The target is a putative transcriptional regulator from Gammaproteobacteria, possibly a single domain of the full protein.

Target sequence: MSWDALRHCHSVYIFGVGSSGITALDMKHKLMRIGLRGDAVSNNHFMYMQATLLKAGDVAMGVSHSGTSPETVHSLRLARQAGATTVAITHNLGSPLCEEGRFFA

The binder is a nanobody, which starts as: QVQLVESGGGLVQAGGSLRLSCAASGYISSIKAEGWYRQAPGKERELVAGIDVRSGSTYYADSVKGRFTISRDNAKNTVYLQMNSLKPEDTAVYYCAAFVGDYGPRLYWGQGTQVTVSS

A model of the two together, with the target as the first chain:
Amino acid sequence: MSWDALRHCHSVYIFGVGSSGITALDMKHKLMRIGLRGDAVSNNHFMYMQATLLKAGDVAMGVSHSGTSPETVHSLRLARQAGATTVAITHNLGSPLCEEGRFFA
Amino acid sequence: QVQLVESGGGLVQAGGSLRLSCAASGYISSIKAEGWYRQAPGKERELVAGIDVRSGSTYYADSVKGRFTISRDNAKNTVYLQMNSLKPEDTAVYYCAAFVGDYGPRLYWGQGTQVTVSS
């Protein structure tokens, strides 16, 4: 999925903890340069609070190198259950994160 | 059960300041984080600011960074939102919310307080 393909969604939220939180912030800044609404969130409780407000037309991206970070996996699950399109950004296709979102290398 | 009561809303001119308060009562030991959401007419409710009860870590939406400050008085179980340099775009009903639990949506909401910023 290209960054330009995301321009038609309502909003994009990027979730990640630790070093993946830095990656999420970098992605937010890239999205802002092409005019997308959204945010990067790296505290588990704030990720859960944000995920529960999403709906169809929103995109949630979960960033986890291992794909096993439980905070990020659960945030993506909450976003998917709320109706958002979910994307998994990880090095590990077989990971729990890819069960909650479409893999994107 | 958790009950949340907001106060401090009102009418203010652009550039002005307001301080919102949210007092929590009930089973408050279960609260993991608190936050302020807002909803303008015809718009979606958005998370504006959050505070983690244990760590003190804070979150701000980009639209309010540098202007709004969230803080918590743990002894009073009260969270505050200091809103400075207010803009007409900040006009909304502001809701206090408390997150309880590690998984699943366990949000308790206050009744909301109106903030109106005139130009």
């Amino acid at each position: 999925m290209s960054w330009d393909a995301l321009r038609h969604c309502h909003s994009v939220y990027i979730f990640g903890v630790g070093s993946s939180g830095i990656t999420a912030l970098d992605m937010k800044h890239k999205l802002m340069r092409i005019g997308l609404r959204g945010d990067a969130v790296s505290n588990n409780h704030f990720m859960y609070m944000q995920a529960t407000l999403l709906k169809a037309g929103d995109v949630a991206m979960g960033v986890s190198h291992s794909g096993t970070s439980p905070e990020t996996v659960h945030s993506l699950r909450l976003a998917r259950q709320a109706g958002a399109t979910t994307v998994a950004i990880t090095h590990n296709l077989g990971s729990p994160l890819c069960e909650e979102g479409r893999f994107f290398a | 059960q958790v009950q949340l009561v907001e106060s401090g809303g009102g009418l203010v001119q652009a550039g002005g300041s307001l301080r919102l308060s949210c007092a929590a009562s009930g089973y408050i030991s279960s609260i993991k984080a608190e936050g302020w959401y807002r909803q303008a007419p015809g718009k979606e409710r958005e998370l504006v600011a959050g505070i983690d009860v244990r760590s003190g870590s804070t979150y701000y939406a980009d639209s309010v960074k540098g202007r709004f400050t969230i803080s918590r008085d743990n002894a009073k179980n009260t969270v505050y939102l200091q809103m400075n340099s207010l803009k007409p775009e900040d006009t909304a009903v502001y809701y206090c919310a408390a997150f309880v639990g590690d998984y699943g949506p366990r949000l308790y909401w206050g009744q909301g307080t109106q903030v109106t910023v005139s130009s």

The site centres on a helix bearing the target's H45, F46, Y48, M49 and L53, with charged K28, D39 and K55 nearby. Residues are numbered sequentially along each chain, not by an antibody scheme. All structures and outcomes here are computed predictions, untested by experiment.

## Mutant 1: D52S

The binder's D52, in CDR2, hydrogen-bonds to the target's H45. Shortening it to serine gives a predicted loss, and the starting design stays. The mutant cannot be placed reliably on the target, so one can only suppose that serine lacks the necessary reach or charge.

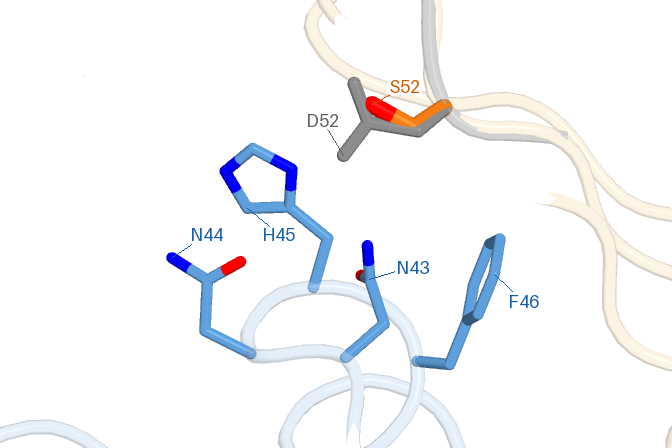
D52S is overlaid on the earlier pose, with the old side chain in gray, the new in orange and target N43, N44, H45 and F46 in blue. These views use one predicted model apiece and draw its polar contacts as dashes; only those that persist from model to model count as bonds in the text.

## Mutant 2: G35L and D52W

Tryptophan now replaces D52, the partner of target H45, while leucine replaces G35 of CDR1, which grazes target M49. The predicted loss is large, and both are discarded. No trustworthy binding geometry emerges. Added bulk may crowd the helix, though neither change can be blamed alone.

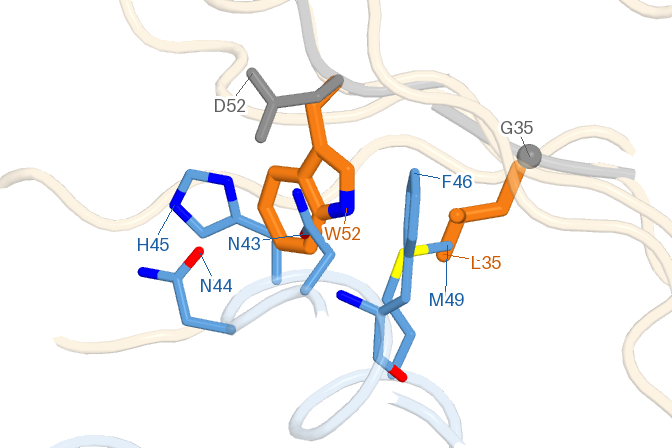
G35L and D52W are overlaid on the earlier pose beside target N43, N44, H45, F46 and M49.

## Mutant 3: K32L

K32 in the binder's CDR1 rests against target H45. With leucine there, the prediction is essentially unchanged, and lysine stays. Leucine also lies against H45, suggesting that this contact needs a hydrocarbon surface more than a positive charge.

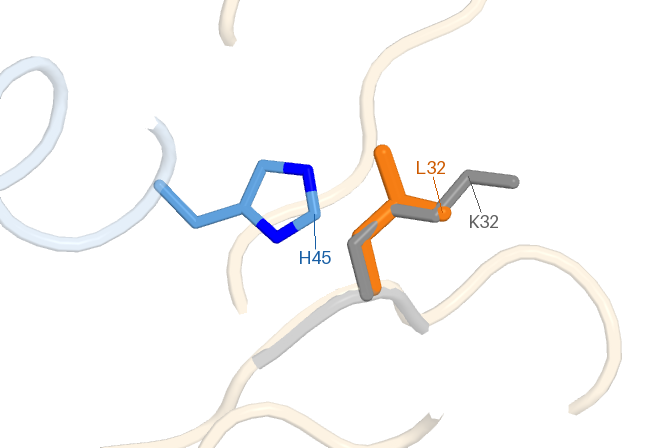
K32L is shown beside target H45.

## Mutant 4: I51W

The binder's I51, in CDR2, has only glancing contact with target F46. Changing it to tryptophan brings a predicted gain, making this the best design so far. W51 is just as marginal a partner for F46, but its neighbour D52 now packs against that ring. The benefit may be indirect, through the way the loop sits.

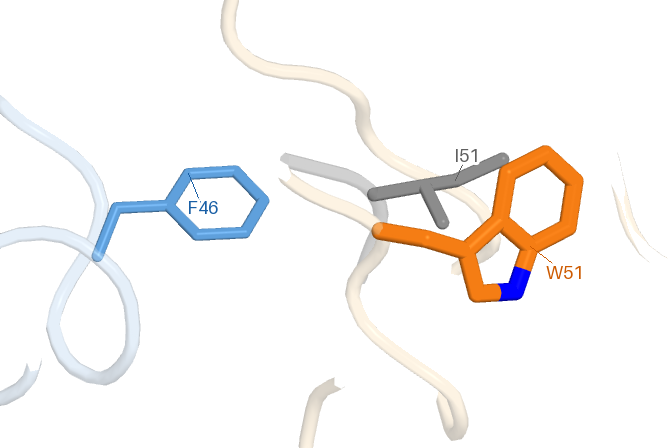
I51W is shown near target F46.

## Mutant 5: S55D

Aspartate replaces S55, a CDR2 residue with no persistent target contact. A predicted gain follows, and the change is carried forward. D55 finds no steady partner either, but binder R54 now hydrogen-bonds to target N44, while target H45 gains packing from D52 and a backbone hydrogen bond with K32. The aspartate perhaps helps organize the surrounding loop.

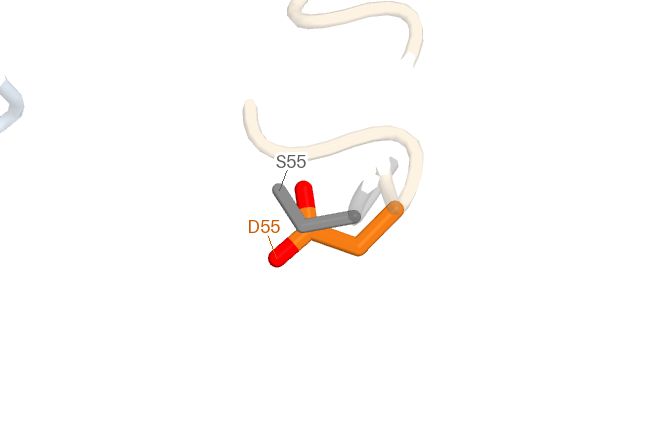
S55D is shown with no target residue near enough to draw.

## Mutant 6: S57D and G101L

The binder's S57, in CDR2, skims target N43 and F46, while G101 in CDR3 has no lasting contact. Changing them to aspartate and leucine yields a predicted gain, and both join the best design so far.

D57 hydrogen-bonds to N43, and L101 lies against target Y48. Binder Y59 gains a hydrogen bond to target Q50, and L107 settles against M49 and L53, although A33 leaves H45 and Y37 loses a bond to the M49 backbone. A carboxylate suits an amide donor and leucine suits an aromatic face, so either change or both could be responsible.

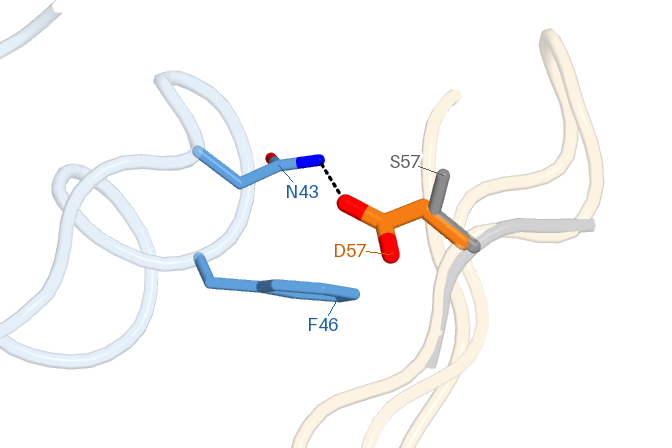
S57D is shown with target N43 and F46.

## Mutant 7: Y59L

Y59 in the binder's CDR2 hydrogen-bonds to target D39 and Q50 and packs against D39 and F46. Leucine here produces a predicted loss and is not kept. Of those partners it retains only F46. New contacts from binder A33 to F46 and Y37 to Q50 apparently cannot replace what the ring and hydroxyl provide.

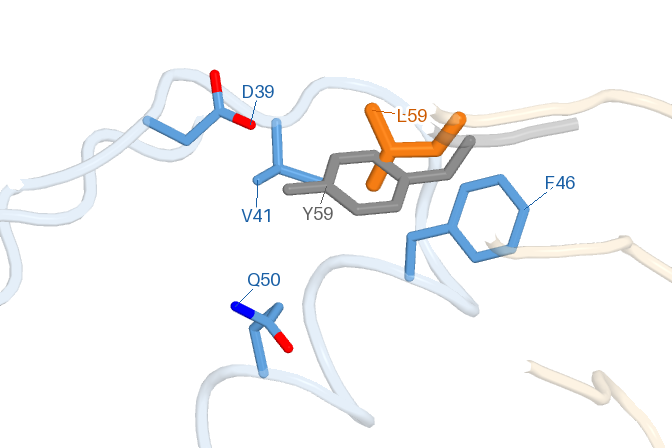
Y59L is shown among target D39, V41, F46 and Q50.

## Mutant 8: W51I and L101G

Two binder residues revert: W51, which brushes target F46, and L101, which rests on Y48. The result is a large predicted loss, so W51 and L101 remain. Isoleucine still brushes F46, but glycine gives up Y48, and binder L47 and Y59 lose Q50 while L107 loses M49. Lost packing on Y48 plausibly contributes, but its share cannot be separated from that of undoing the earlier gain at position 51.

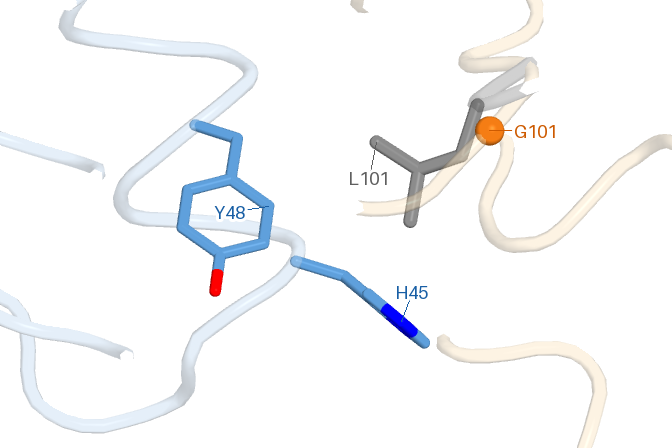
L101G is shown with target H45 and Y48.

## Mutant 9: D52T

By now the binder's D52 hydrogen-bonds to target N43 and H45 and packs against H45 and F46. Substituting threonine causes a large predicted loss, and aspartate stays. T52 keeps only the F46 contact, and the bonds from binder R54 to N44 and Y59 to Q50 also vanish. Together with the serine result, this suggests that a small hydroxyl side chain cannot stand in for the carboxylate.

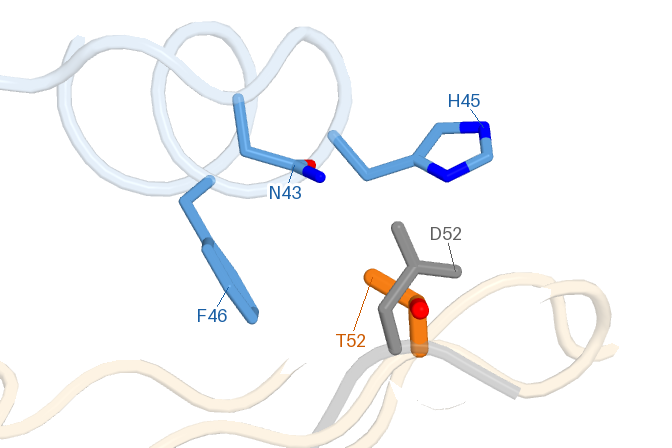
D52T is shown with target N43, H45 and F46.

## Mutant 10: L107E

Glutamate replaces L107 of CDR3, which covers target M49 and L53. A large predicted loss rules the change out. E107 hydrogen-bonds to target T52 but abandons both hydrophobic partners, and binder W109 also leaves L53. The new bond probably cannot repay the cost of putting a charge on a nonpolar patch.

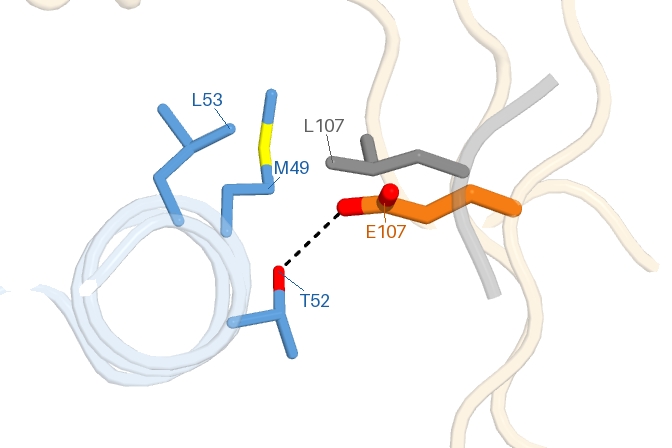
L107E is shown with target M49, T52 and L53.

## Mutant 11: Y59F

This change removes only the hydroxyl through which binder Y59 bonds to target D39 and Q50. It gives a predicted loss, and tyrosine is retained. Phenylalanine preserves the packing against D39 and F46 without the hydrogen bonds. Since leucine also lacks the hydroxyl, that group is the likely common factor.

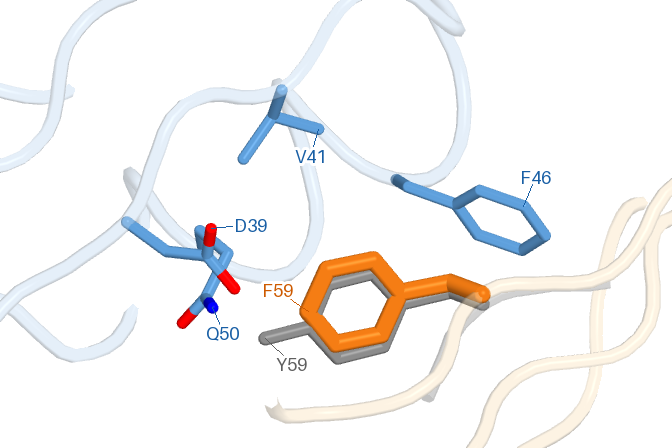
Y59F is shown among target D39, V41, F46 and Q50.

## Mutant 12: F99S

F99 in the binder's CDR3 sits against target Y48 and M49. Serine in its place brings a large predicted loss and is dropped. It reaches only M49, and binder D52 loses its bond to H45 and its packing on H45 and F46. Despite new contacts elsewhere, such as binder R45 with target L53, removing the ring seems to unsettle the fit as far away as CDR2.

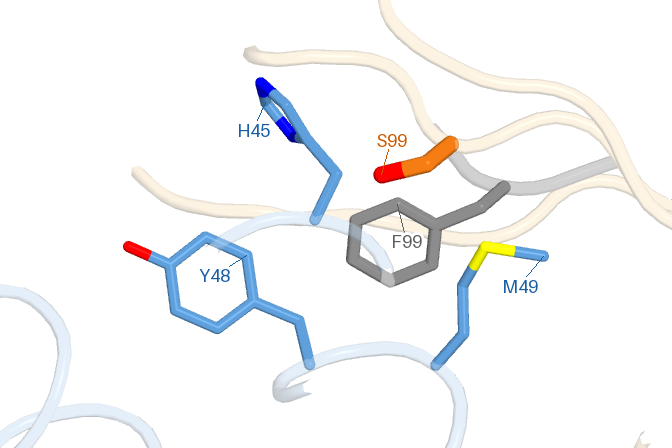
F99S is shown with target H45, Y48 and M49.

## Mutant 13: P105N

The binder's P105, in CDR3, touches target L78. Asparagine gives neither a predicted gain nor a loss, and proline stays. N105 hydrogen-bonds to target H74 instead, apparently an even exchange of nonpolar for polar contact.

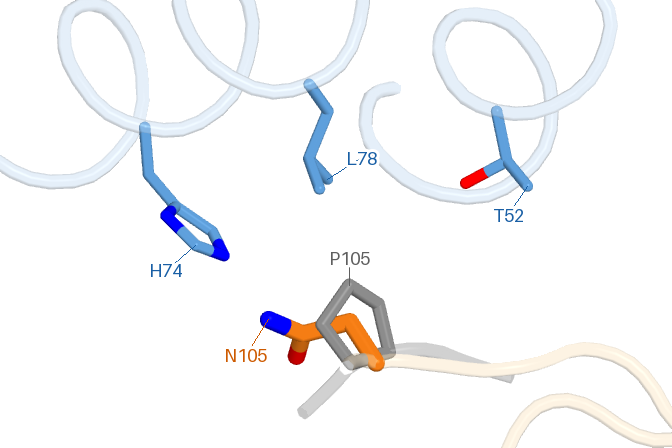
P105N is shown with target T52, H74 and L78.

## Mutant 14: W51I and D57S

Binder W51, at the fringe of target F46, and D57, bonded to N43, return to their starting identities. The predicted loss is large, and neither reversal is kept. Yet I51 still grazes F46 and S57 still bonds to N43. Farther off, binder L107 loses L53 while L47 gains M49. These contacts do not readily explain the size of the loss or apportion it between the changes.

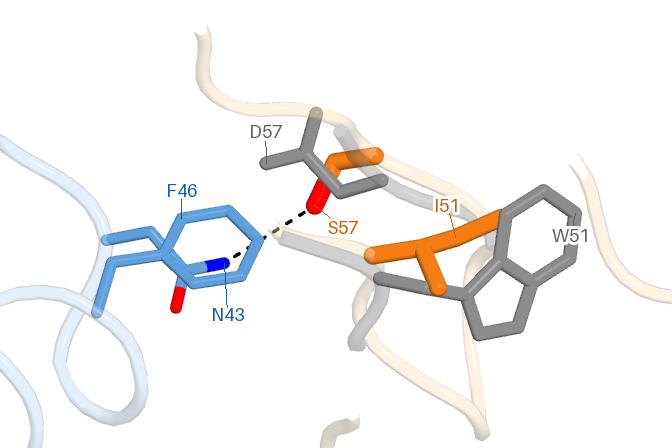
W51I and D57S are shown with target N43 and F46.

## Mutant 15: F99W

Tryptophan enlarges the ring that binder F99 presents to target Y48 and M49. The outcome is a predicted loss, so phenylalanine remains. W99 keeps both partners and extends to target T52 and L78, but binder P105 loses L78, and L47 and Y59 lose Q50. The larger ring seems to win its contacts at the expense of others.

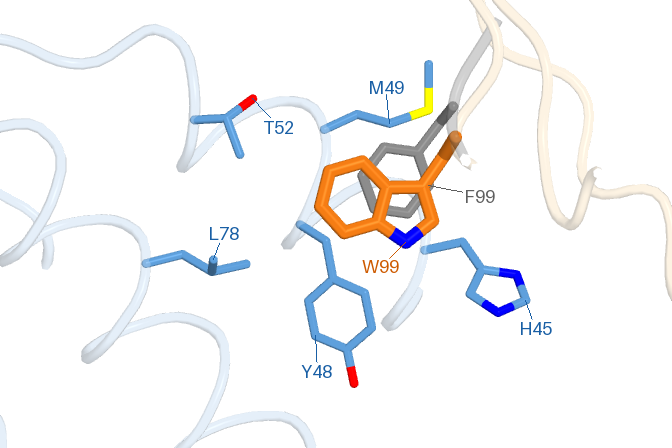
F99W is shown with target H45, Y48, M49, T52 and L78.

## Mutant 16: T58V and F99I

Valine replaces T58 of CDR2, which lightly touches target F46, and isoleucine replaces F99 against Y48 and M49. The pair gives a large predicted loss and is set aside. Both new residues keep the old partners, yet among other shifts binder L47 and Y59 lose Q50 and L107 loses M49. A branched side chain may imitate a flat ring poorly, though T58V could also contribute.

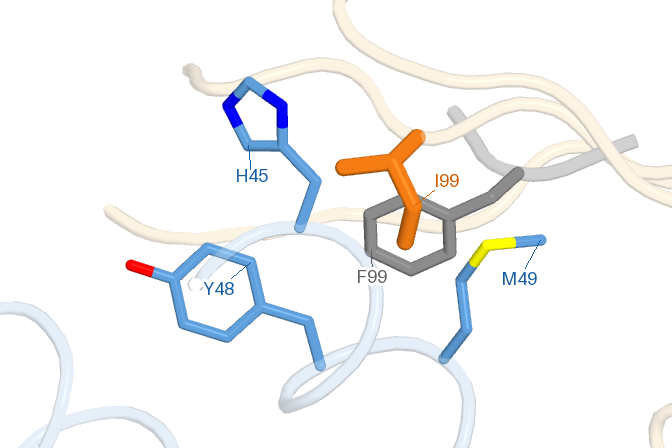
F99I is shown with target H45, Y48 and M49.

## The final design and the target's preferences

The best design overall is mutant 6, whose changes I51W, S55D, S57D and G101L amount to a large predicted gain over the start, with a confidently modelled interface.

Final sequence: QVQLVESGGGLVQAGGSLRLSCAASGYISSIKAEGWYRQAPGKERELVAGWDVRDGDTYYADSVKGRFTISRDNAKNTVYLQMNSLKPEDTAVYYCAAFVLDYGPRLYWGQGTQVTVSS

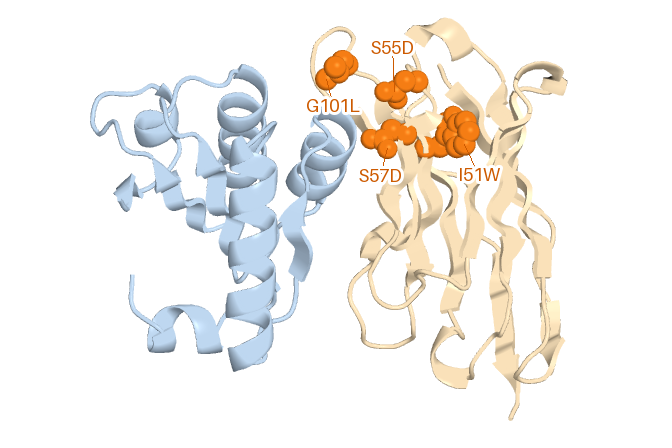
The final complex is shown with the target in pale blue, the binder in pale orange and the changed side chains as orange spheres.

The predictions favor a binder that meets this site with a polar CDR2 and a hydrophobic CDR3. In CDR2, they favor aspartate at 52 for target N43 and H45, and tyrosine at 59 for D39, F46 and Q50. W51 and D55 help, apparently indirectly. In CDR3, they favor phenylalanine at 99 against Y48 and M49, and leucine at 107 over M49 and L53. Binder D57 and L101, facing N43 and Y48, are favored as a pair, though neither is tested alone.

Binder positions 32 and 105 tolerate the alternatives tried. The predictions disfavor removing the carboxylate at 52 or the hydroxyl at 59, shrinking or enlarging the ring at 99, and putting a negative charge at 107, even when the replacement makes new contacts of its own.